The target is a DNA-deoxyinosine glycosylase from Burkholderiales.

Target sequence: MDRRIETLILGSFPGQASLNAAQYYAHKHNQFWRLMSAVLDCDLAALPYRARLGALLAHRIGLWDIIAHCERNGSLDSAIRNARHNDFALLKRRAPPLNKVCFNGKTAARCAPQFAGQGYAILLLPSSSPAFTVPFETKLASWRRIVAD

Starting minibinder sequence: MDEEIEELLEKAFDMYLSGGKDSEEFKELVKKLYKKLEENADGNEEYRRYLAFIRSIFKKAFN

In silico complex, binder last:
């Protein structure tokens, strides 16, 4: 996690395509990069992966999965409930200017109350997964708030 | 967590993320959820955390 990020986008679990590629949101039908391209007015899909991360960082945006933040135990629901206070001390140390946390999808959003209690601004986002069948433009309306105050 | 509260939380997050956050159904759901949490919040830090979250993030339900 870069020390300069001000906005963090959290997902719940990496999909199998993302694990296989060691890249966030690697599944070809996942709408994440298409949504972020519209939000940043930059064709991220035309960039190699490292350059996409660079473009996000130029807007002080970082990516993290919720499991890397929450303790990895038993069920996902148990892991979300067991998020420890010292995890937020570590987060504040690693990214001091971080002030806004966006939650990509319902599973990640279940962790949002823990972040709100730590003083972060919270944004709940409709999932970038194509399995969440809300129209793209409806998702985009919410996702544009990532860069809004 | 109380099973009814779990169900209400799931429905509230589903409706919020599906674009139903301005509906009267969502507002009634959030008010019911808040009341159930409040009734059971004594000695329960998790429930107090959800109460604070609802007051902040779902505040329009209480117009």
């Amino acid at each position: 996690m870069d020390r300069r990020i001000e906005t963090l986008i959290l997902g719940s679990f990496p999909g199998q395509a993302s694990l296989n590629a060691a890249q966030y949101y690697a599944h070809k039908h996942n709408q994440f990069w298409r949504l972020m391209s519209a939000v940043l007015d930059c064709d991220l899909a035309a960039l190699p992966y490292r350059a996409r991360l660079g473009a996000l960082l130029a807007h002080r945006i970082g990516l993290w999965d919720i499991i890397a933040h929450c303790e990895r135990n038993g069920s996902l629901d148990s892991a979300i409930r067991n998020a420890r206070h010292n995890d937020f001390a570590l987060l504040k140390r690693r990214a001091p200017p971080l002030n806004k946390v966006c939650f990509n999808g319902k599973t990640a959003a279940r962790c949002a109350p823990q972040f709100a209690g730590q003083g972060y601004a919270i944004l709940l986002l409709p999932s970038s997964s194509p399995a969440f069948t809300v129209p793209f433009e409806t998702k985009l309306a919410s996702w544009r708030r990532i860069v809004a105050d | 967590m109380d099973e009814e509260i779990e169900e209400l939380l799931e429905k509230a997050f589903d409706m919020y993320l599906s674009g139903g956050k301005d509906s009267e159904e969502f507002k009634e759901l959030v008010k019911k959820l808040y009341k159930k949490l409040e009734e059971n919040a004594d000695g329960n830090e998790e429930y107090r955390r959800y109460l604070a979250f609802i007051r902040s993030i779902f505040k329009k339900a209480f117009n």

Every structure and binding change described here comes from a computational model, and none has been measured.

## Variant 1

I only have budget for variants predicted to improve binding. Does Y16H+L17F+R49P+F53Y qualify?

It doesn't; predicted binding drops sharply. In the starting binder, Y16 and L17 of helix 1 rest on target L124, while R49 and F53 of helix 3 cover target P113. The variant cannot be placed reliably, so its contacts are unknown. Proline may disrupt helix 3, but any of the four mutations could contribute. The starting design remains the parent sequence.

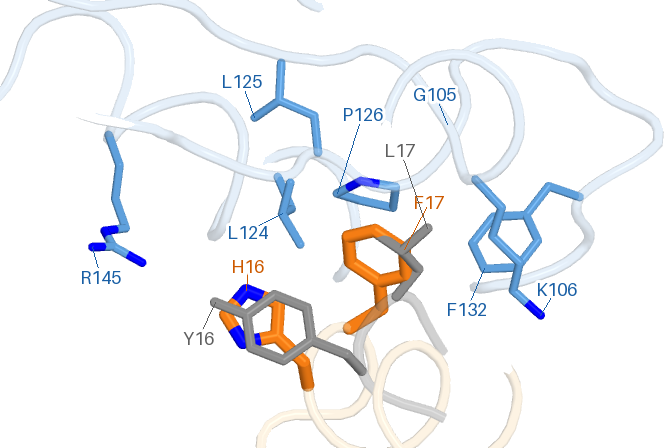
L17F and Y16H near target K106, L124 and L125, with old side chains in gray, new ones in orange and target residues in blue. Each close-up shows one of several predicted models, with close polar atoms joined by dashes; the discussion ignores those that don't recur across predictions.

## Variant 2

Is binding lost with M1Y+R49Y+Y50F?

Yes, modelled binding declines steeply, and the parent sequence stays. Binder M1, in a loop, only grazes target R81, whereas R49 and Y50 lie against target P113, with R49 also reaching Q114. The helix 3 mutations remove a positive charge at 49 and a hydroxyl at 50, but there is no dependable complex to show whether either matters.

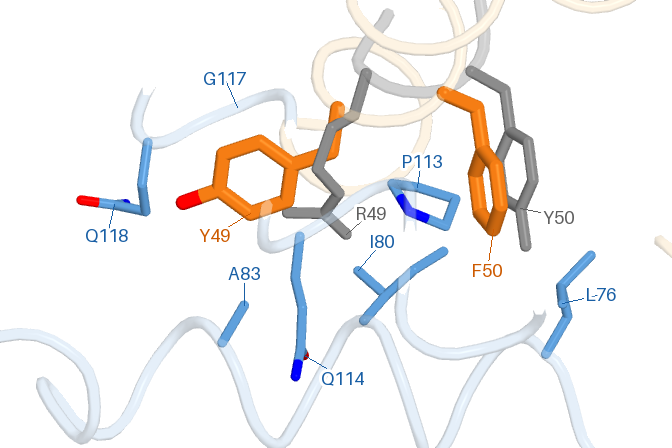
R49Y and Y50F, shown with target I80, P113 and Q114.

## Variant 3

Tell me whether the N40K+R49F variant gains or loses affinity for the target.

It is predicted to lose affinity and is set aside. Binder N40, in helix 2, has no lasting contact with the target. R49F puts an aromatic ring in place of the flexible, charged side chain lying on target P113 and Q114. The new binding arrangement is uncertain, and neither mutation can be blamed alone.

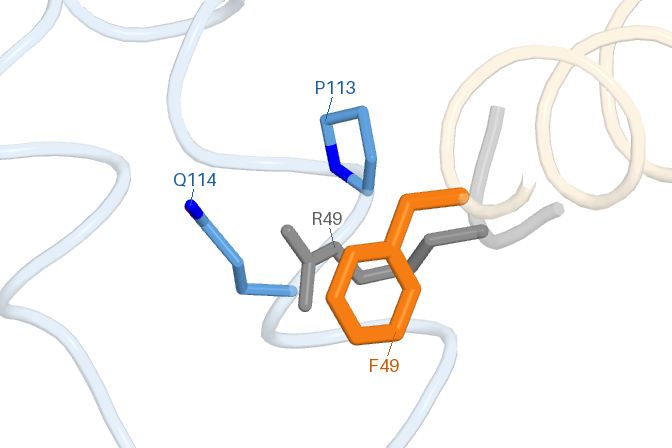
R49F beside target P113 and Q114.

## Variant 4

Would E10D+S18E+S56Q be a step backward for this binder?

No, it is a predicted step forward and becomes the parent sequence. In helix 3, S56 has no stable partner, but the longer Q56 hydrogen bonds to the backbone of target Y120. In helix 1, E18 settles against target F132, which serine only brushes. The shorter D10 keeps the salt bridge to target K106 but, in this model, misses R110. The added reach at 18 and 56 plausibly helps, though neither is tested alone.

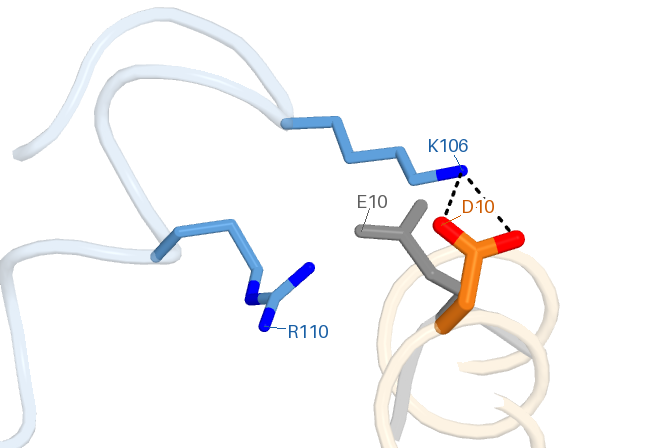
E10D beside target K106 and R110.

## Variant 5

My budget covers only variants expected to bind better. Does R49E+Q56N qualify?

It doesn't; computed binding goes down, so neither mutation is kept. Binder E49 stays against target Q114 but leaves P113. N56, one carbon shorter than glutamine, loses the hydrogen bond to the target's Y120 backbone, suggesting that length matters here. Binder Y50 gains a hydrogen bond to the backbone of target R110 and F53 meets target L124, apparently without making up the difference.

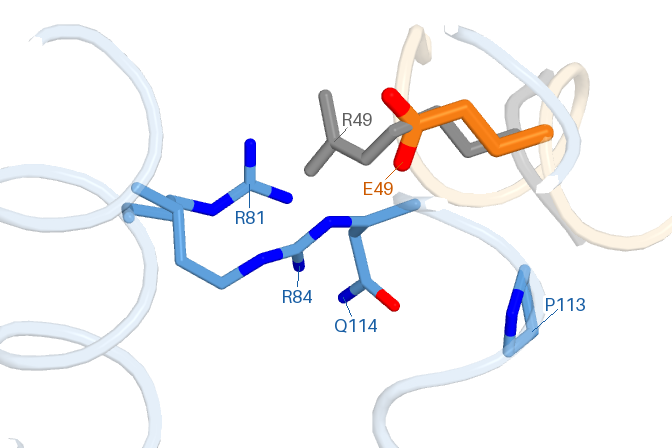
R49E with target R81, R84, P113 and Q114.

## Variant 6

Is binding lost with Y50N+A52L?

No, the model predicts a gain, and both helix 3 mutations join the parent sequence. N50 still sits against target P113, so that contact does not need a ring. L52 lightly touches target A116, as alanine does, and also G117. Elsewhere, binder F13 now meets target P113 and binder F53 meets target I122. The pair may help by letting these phenylalanines settle closer.

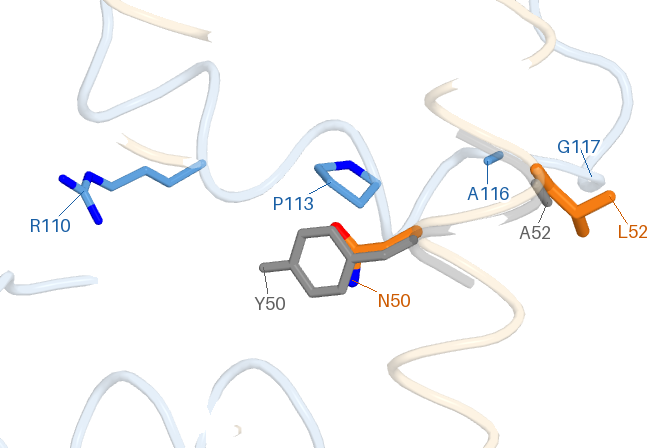
Y50N and A52L near target P113, A116 and G117.

## Variant 7

Tell me whether F13P+F53A+Q56K+I57V gains or loses affinity.

It loses a great deal of predicted affinity and is dropped. In the parent sequence, F13, F53 and I57 together cover a nonpolar patch including target P113, I122 and L124, while Q56 bonds to the target's Y120 backbone. The variant has no trustworthy placement. Smaller side chains probably strip away hydrophobic surface, and proline may distort helix 1.

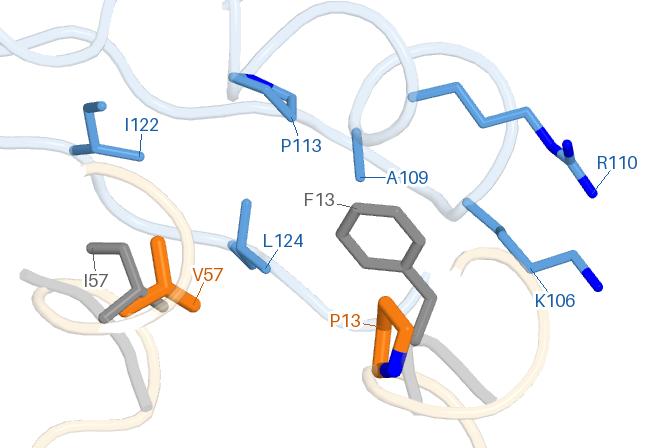
F13P and I57V near target A109, P113, I122 and L124, with the variant laid onto the earlier design's pose.

## Variant 8

Would K11R+K60Q be a step backward?

No, in the model it is more like standing still, and the parent sequence is retained. Neither position 11 in helix 1 nor position 60 in helix 3 holds a steady target contact before or after, which fits the flat result. Binder R49 slips off target P113 at no evident net cost.

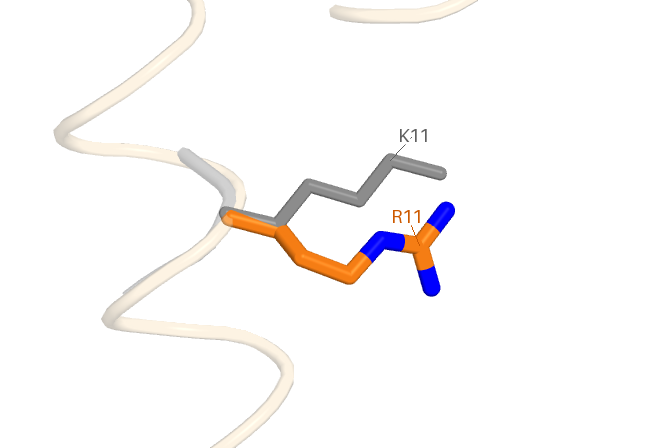
K11R, with no target residue close enough to be drawn.

## Variant 9

I can only pay for predicted improvements. Does E25A+R49F+I57L qualify?

It doesn't; predicted binding falls a long way, and nothing is carried forward. Position 25, in helix 2, stays out of the interface. F49 lies on target P113 and G117, leaving Q114. L57, branched differently from isoleucine, keeps target L124 but loses I122, and binder F13 comes off target P113. Yet binder Q56 gains contact with target A121 and I122, including a backbone hydrogen bond. These mixed changes do not explain so large a loss.

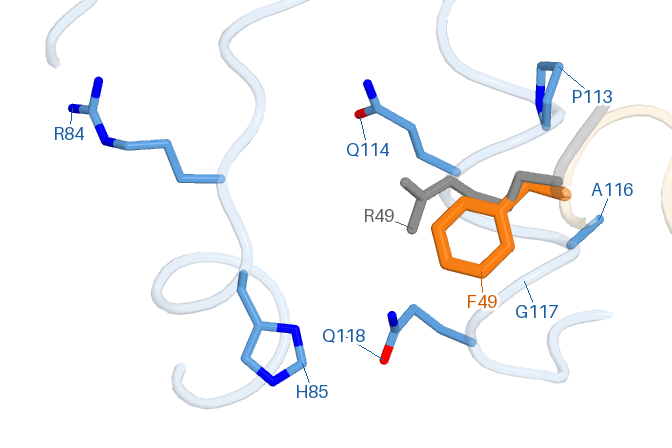
R49F with target P113, Q114 and G117.

## Variant 10

Is binding lost with Y16E+E45K+E46F?

Yes, computed binding declines heavily, so the parent sequence stands. Binder Y16 rests its ring on target L124, which E16 hardly reaches; a carboxylate is probably a poor partner for that leucine. In helix 3, K45 gains a hydrogen bond to target H85 and F46 skims target R81. Helix 1 also loses the packing of F13 against target P113 and of D14 against target K106, so the loss may have several sources.

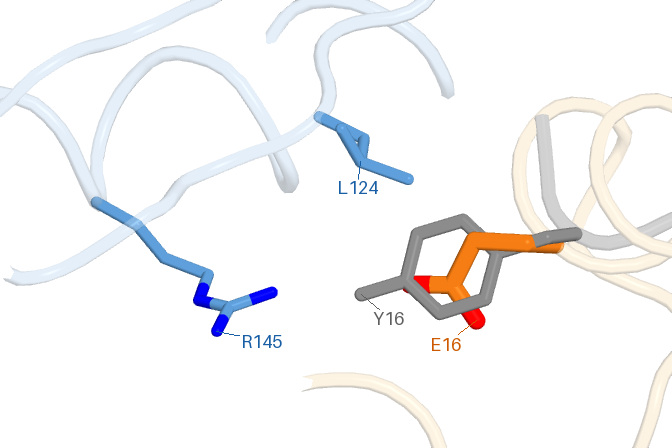
Y16E with target L124 and R145.

## Variant 11

Tell me whether the D10E+K31V+R49F+F58K variant gains or loses affinity.

It gains predicted affinity and becomes the parent sequence. F49 keeps arginine's contacts with target P113 and Q114 and adds G117. The restored E10 forms salt bridges with target K106 and R110, as D10 does by this stage. V31 in helix 2 and K58 in helix 3 have no steady partners.

Binder L52 now leans on target A116, and Q56 adds contact with target A121 and a hydrogen bond to the target's I122 backbone, while binder F13 and D14 lose some packing. Since R49F also appears in two losing variants, its value seems to depend on the mutations around it.

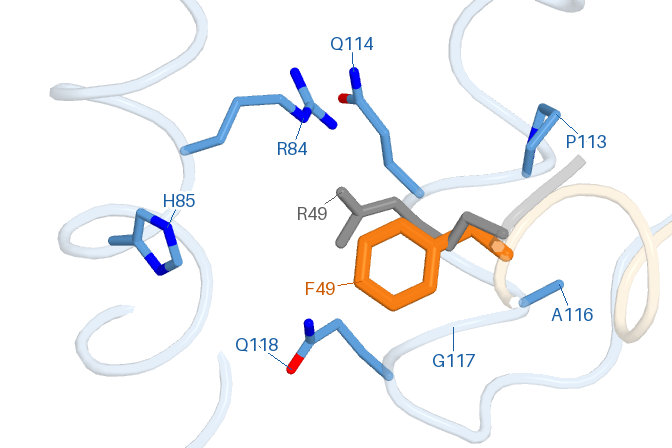
R49F among target P113, Q114, A116 and G117.

## Variant 12

Would D14Y+F49L be a step backward for this binder?

Yes, modelled binding worsens greatly, and the variant is discarded. In helix 1, Y14 touches and hydrogen bonds to target K106, but a neutral tyrosine cannot reproduce the salt bridge of D14. Binder E10 loses its bridge to the same lysine. The smaller L49 no longer reaches target G117, and binder L52 leaves target A116. Lost charge pairing and thinner packing could both contribute.

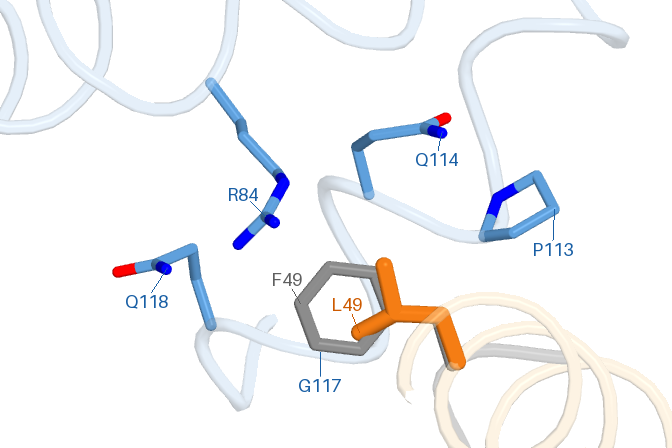
F49L near target P113, Q114 and G117.

## Variant 13

I only have budget for expected gains in binding. Does F49K+N50D qualify?

It doesn't; predicted binding goes far down, leaving the parent sequence in place. K49 retains target P113 but gives up Q114 and G117, and D50 has only a faint contact with P113. Both mutations put charges beside a nonpolar proline ring, and poorer coverage of this target helix is a likely reason for the decline.

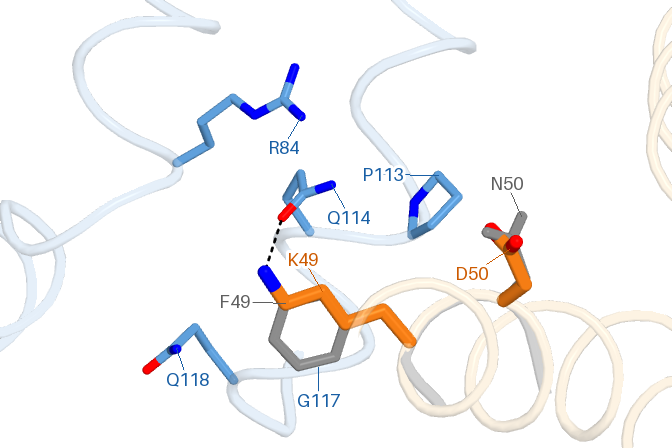
F49K and N50D near target P113, Q114 and G117.

## Variant 14

Is binding lost with L52M+Q56V?

Yes, a large decline is predicted, and neither mutation is kept. In the parent sequence, L52 touches target A116, while Q56 lies along a target strand and hydrogen bonds to the backbone of Y120 and I122. Valine's side chain cannot make those bonds and is less suited to a helix. That is a plausible cause, but the variant has no reliable placement and methionine may also play a part.

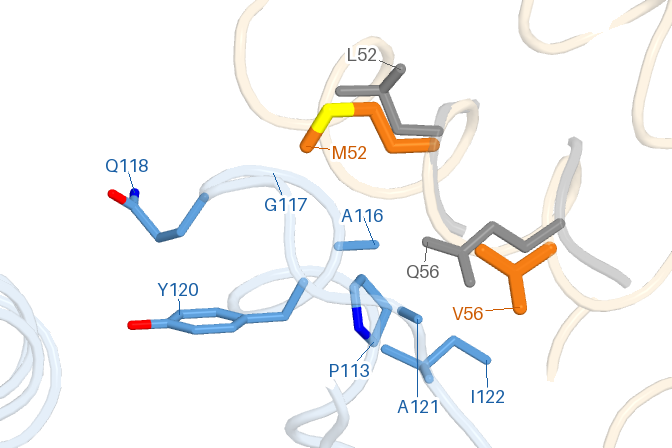
Q56V and L52M near target A116, Y120 and I122, with the variant overlaid on the earlier design's pose.

## Variant 15

Tell me whether D14E+L17F+K21L+L52Q gains or loses affinity for the target.

Neither; computed affinity is about unchanged, and the parent sequence stays. Binder positions 14 and 10 lose their salt bridges to target K106. F17 shifts from target L124 and L125 toward G105 and A109, and binder F13 also leaves L124. In return, binder Y16 hydrogen bonds to the backbone of target L124, and Q52 contacts target G117 as well as A116. L21, in a binder loop, only grazes target R145. The gains and losses appear to cancel.

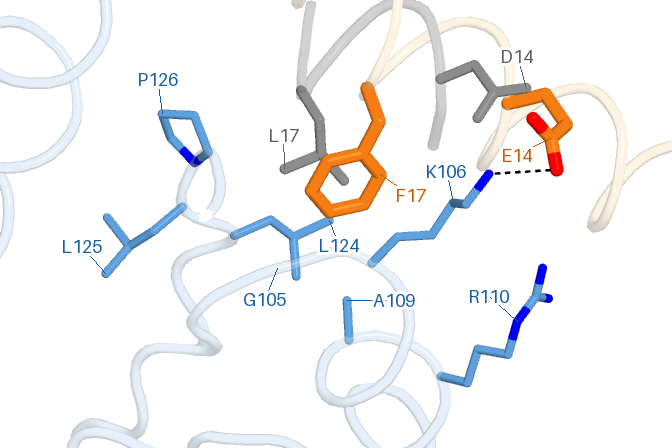
L17F and D14E with target G105, K106, A109 and L124.

## Variant 16

Would E10D+N50Y set this binder back?

Yes, predicted binding is much worse, so the variant is dropped. E10D shortens the acid that pairs with target K106 and R110, and N50Y returns a bulky ring beside target P113. Both residues occur together in an earlier parent sequence, so they may fit poorly only in their present surroundings, which include binder F49 and L52. The modelled complex is too uncertain to confirm this.

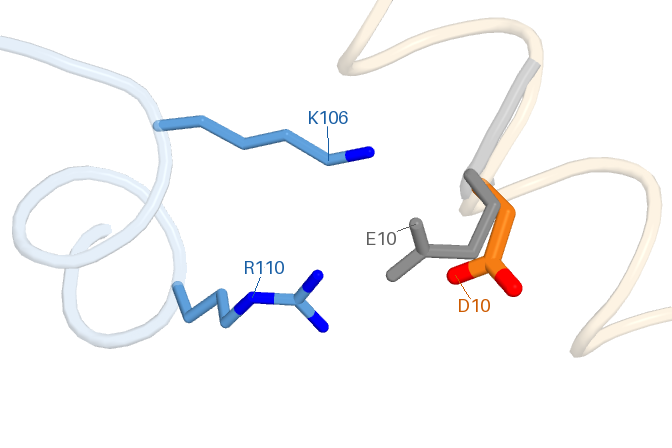
E10D near target K106 and R110, with the variant laid onto the earlier design's pose.

## Variant 17

Only predicted improvements fit my budget. Does F13I+K60Q qualify?

It qualifies; modelled binding goes up, and this becomes the parent sequence. In helix 1, F13 sits against target A109 and L124, whereas the smaller I13 only brushes them and K106. In helix 3, Q60 keeps the hydrogen bond that K60 by now makes to the target's I122 backbone, without the positive charge. The contacts do not explain the gain. K60Q is also part of the neutral variant 8, but in a different background, so F13I cannot take sole credit.

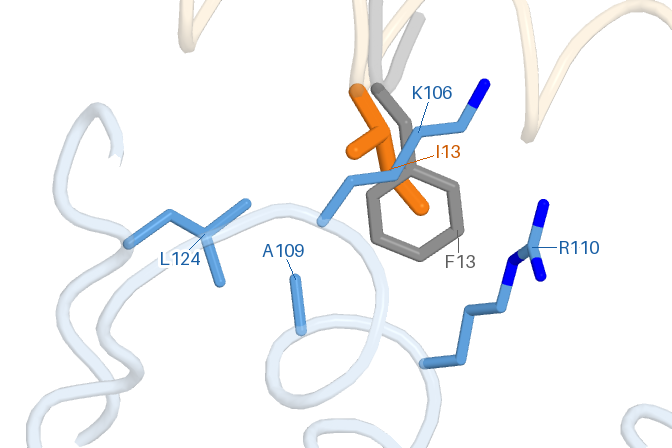
F13I among target K106, A109, R110 and L124.

## Variant 18

Is binding lost with Y16R+E18D+F53H?

Yes, it declines severely in the prediction, and the parent sequence is kept. Binder F53 spans target A112, P113, I122 and L124, and Y16 also covers that leucine. E18 has only glancing contacts around target F132. The variant cannot be positioned with confidence, but a polar histidine and a charged arginine probably suit the hydrophobic patch less well than the residues they replace.

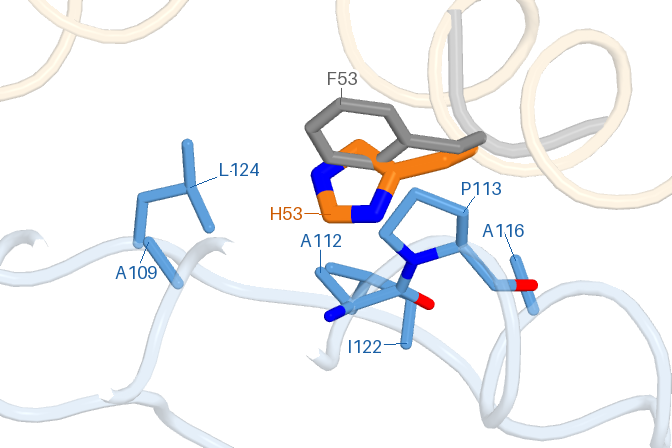
F53H near target A112, P113, I122 and L124, with the variant overlaid on the earlier design's pose.

## Variant 19

Tell me whether the Y16L+E18L+K21D variant gains or loses affinity.

Neither; predicted affinity is essentially the same, and the mutations are not adopted. L16 preserves the contact with target L124, suggesting that a nonpolar side chain can stand in for tyrosine. L18 rests on target F132, binder I13 closes on target L124, and K21D removes a positive charge near target R145. The loss of the salt bridge between binder E10 and target R110 may offset these changes.

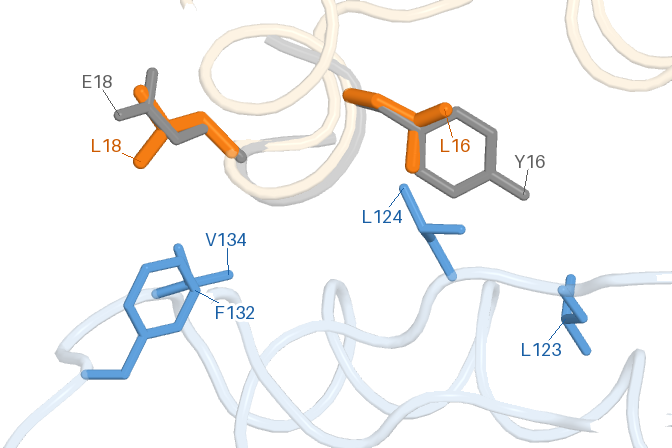
E18L and Y16L with target L124, F132 and V134.

## What do the predictions favor?

The best design is variant 17, predicted to bind far better than the start. It carries F13I+S18E+K31V+R49F+Y50N+A52L+S56Q+F58K+K60Q.

Final sequence: MDEEIEELLEKAIDMYLEGGKDSEEFKELVVKLYKKLEENADGNEEYRFNLLFIRQIKKQAFN

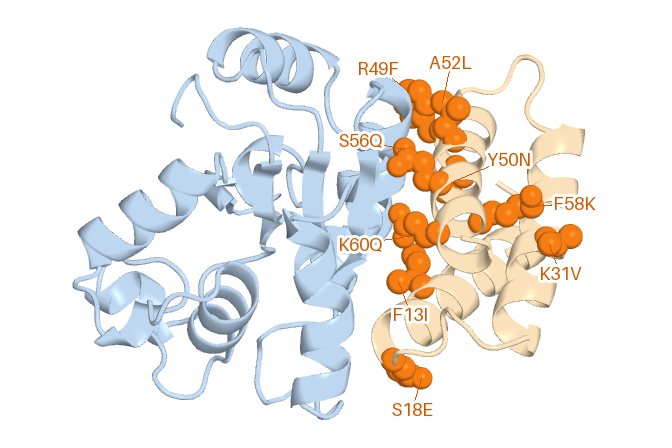
The whole final complex, with the target in pale blue, the binder in pale orange and side chains that differ from the start as orange spheres.

The predictions favor hydrophobic cover over target P113, I122 and L124. Binder F53 spans this patch, with Y16, L17 and I57 gathered around target L124; leucine also appears tolerable at 16, and isoleucine at 13. Along the target helix from P113 to G117, the favored binder combination is an aromatic F49, a compact neutral N50 and L52, although phenylalanine at 49 does not bring a gain in every setting.

Around this core, the models favor long polar side chains at binder positions 56 and 60, where glutamines reach the target backbone around Y120 and I122. They also favor acids at 10 and 14, facing the positive patch of target K106 and R110.

The changes to avoid, each inferred from variants with several mutations, are proline in the contacting helices, a small or polar residue at 53, a charge at 16, a shorter side chain at 56, and the loss of salt bridges to target K106 without compensating contacts.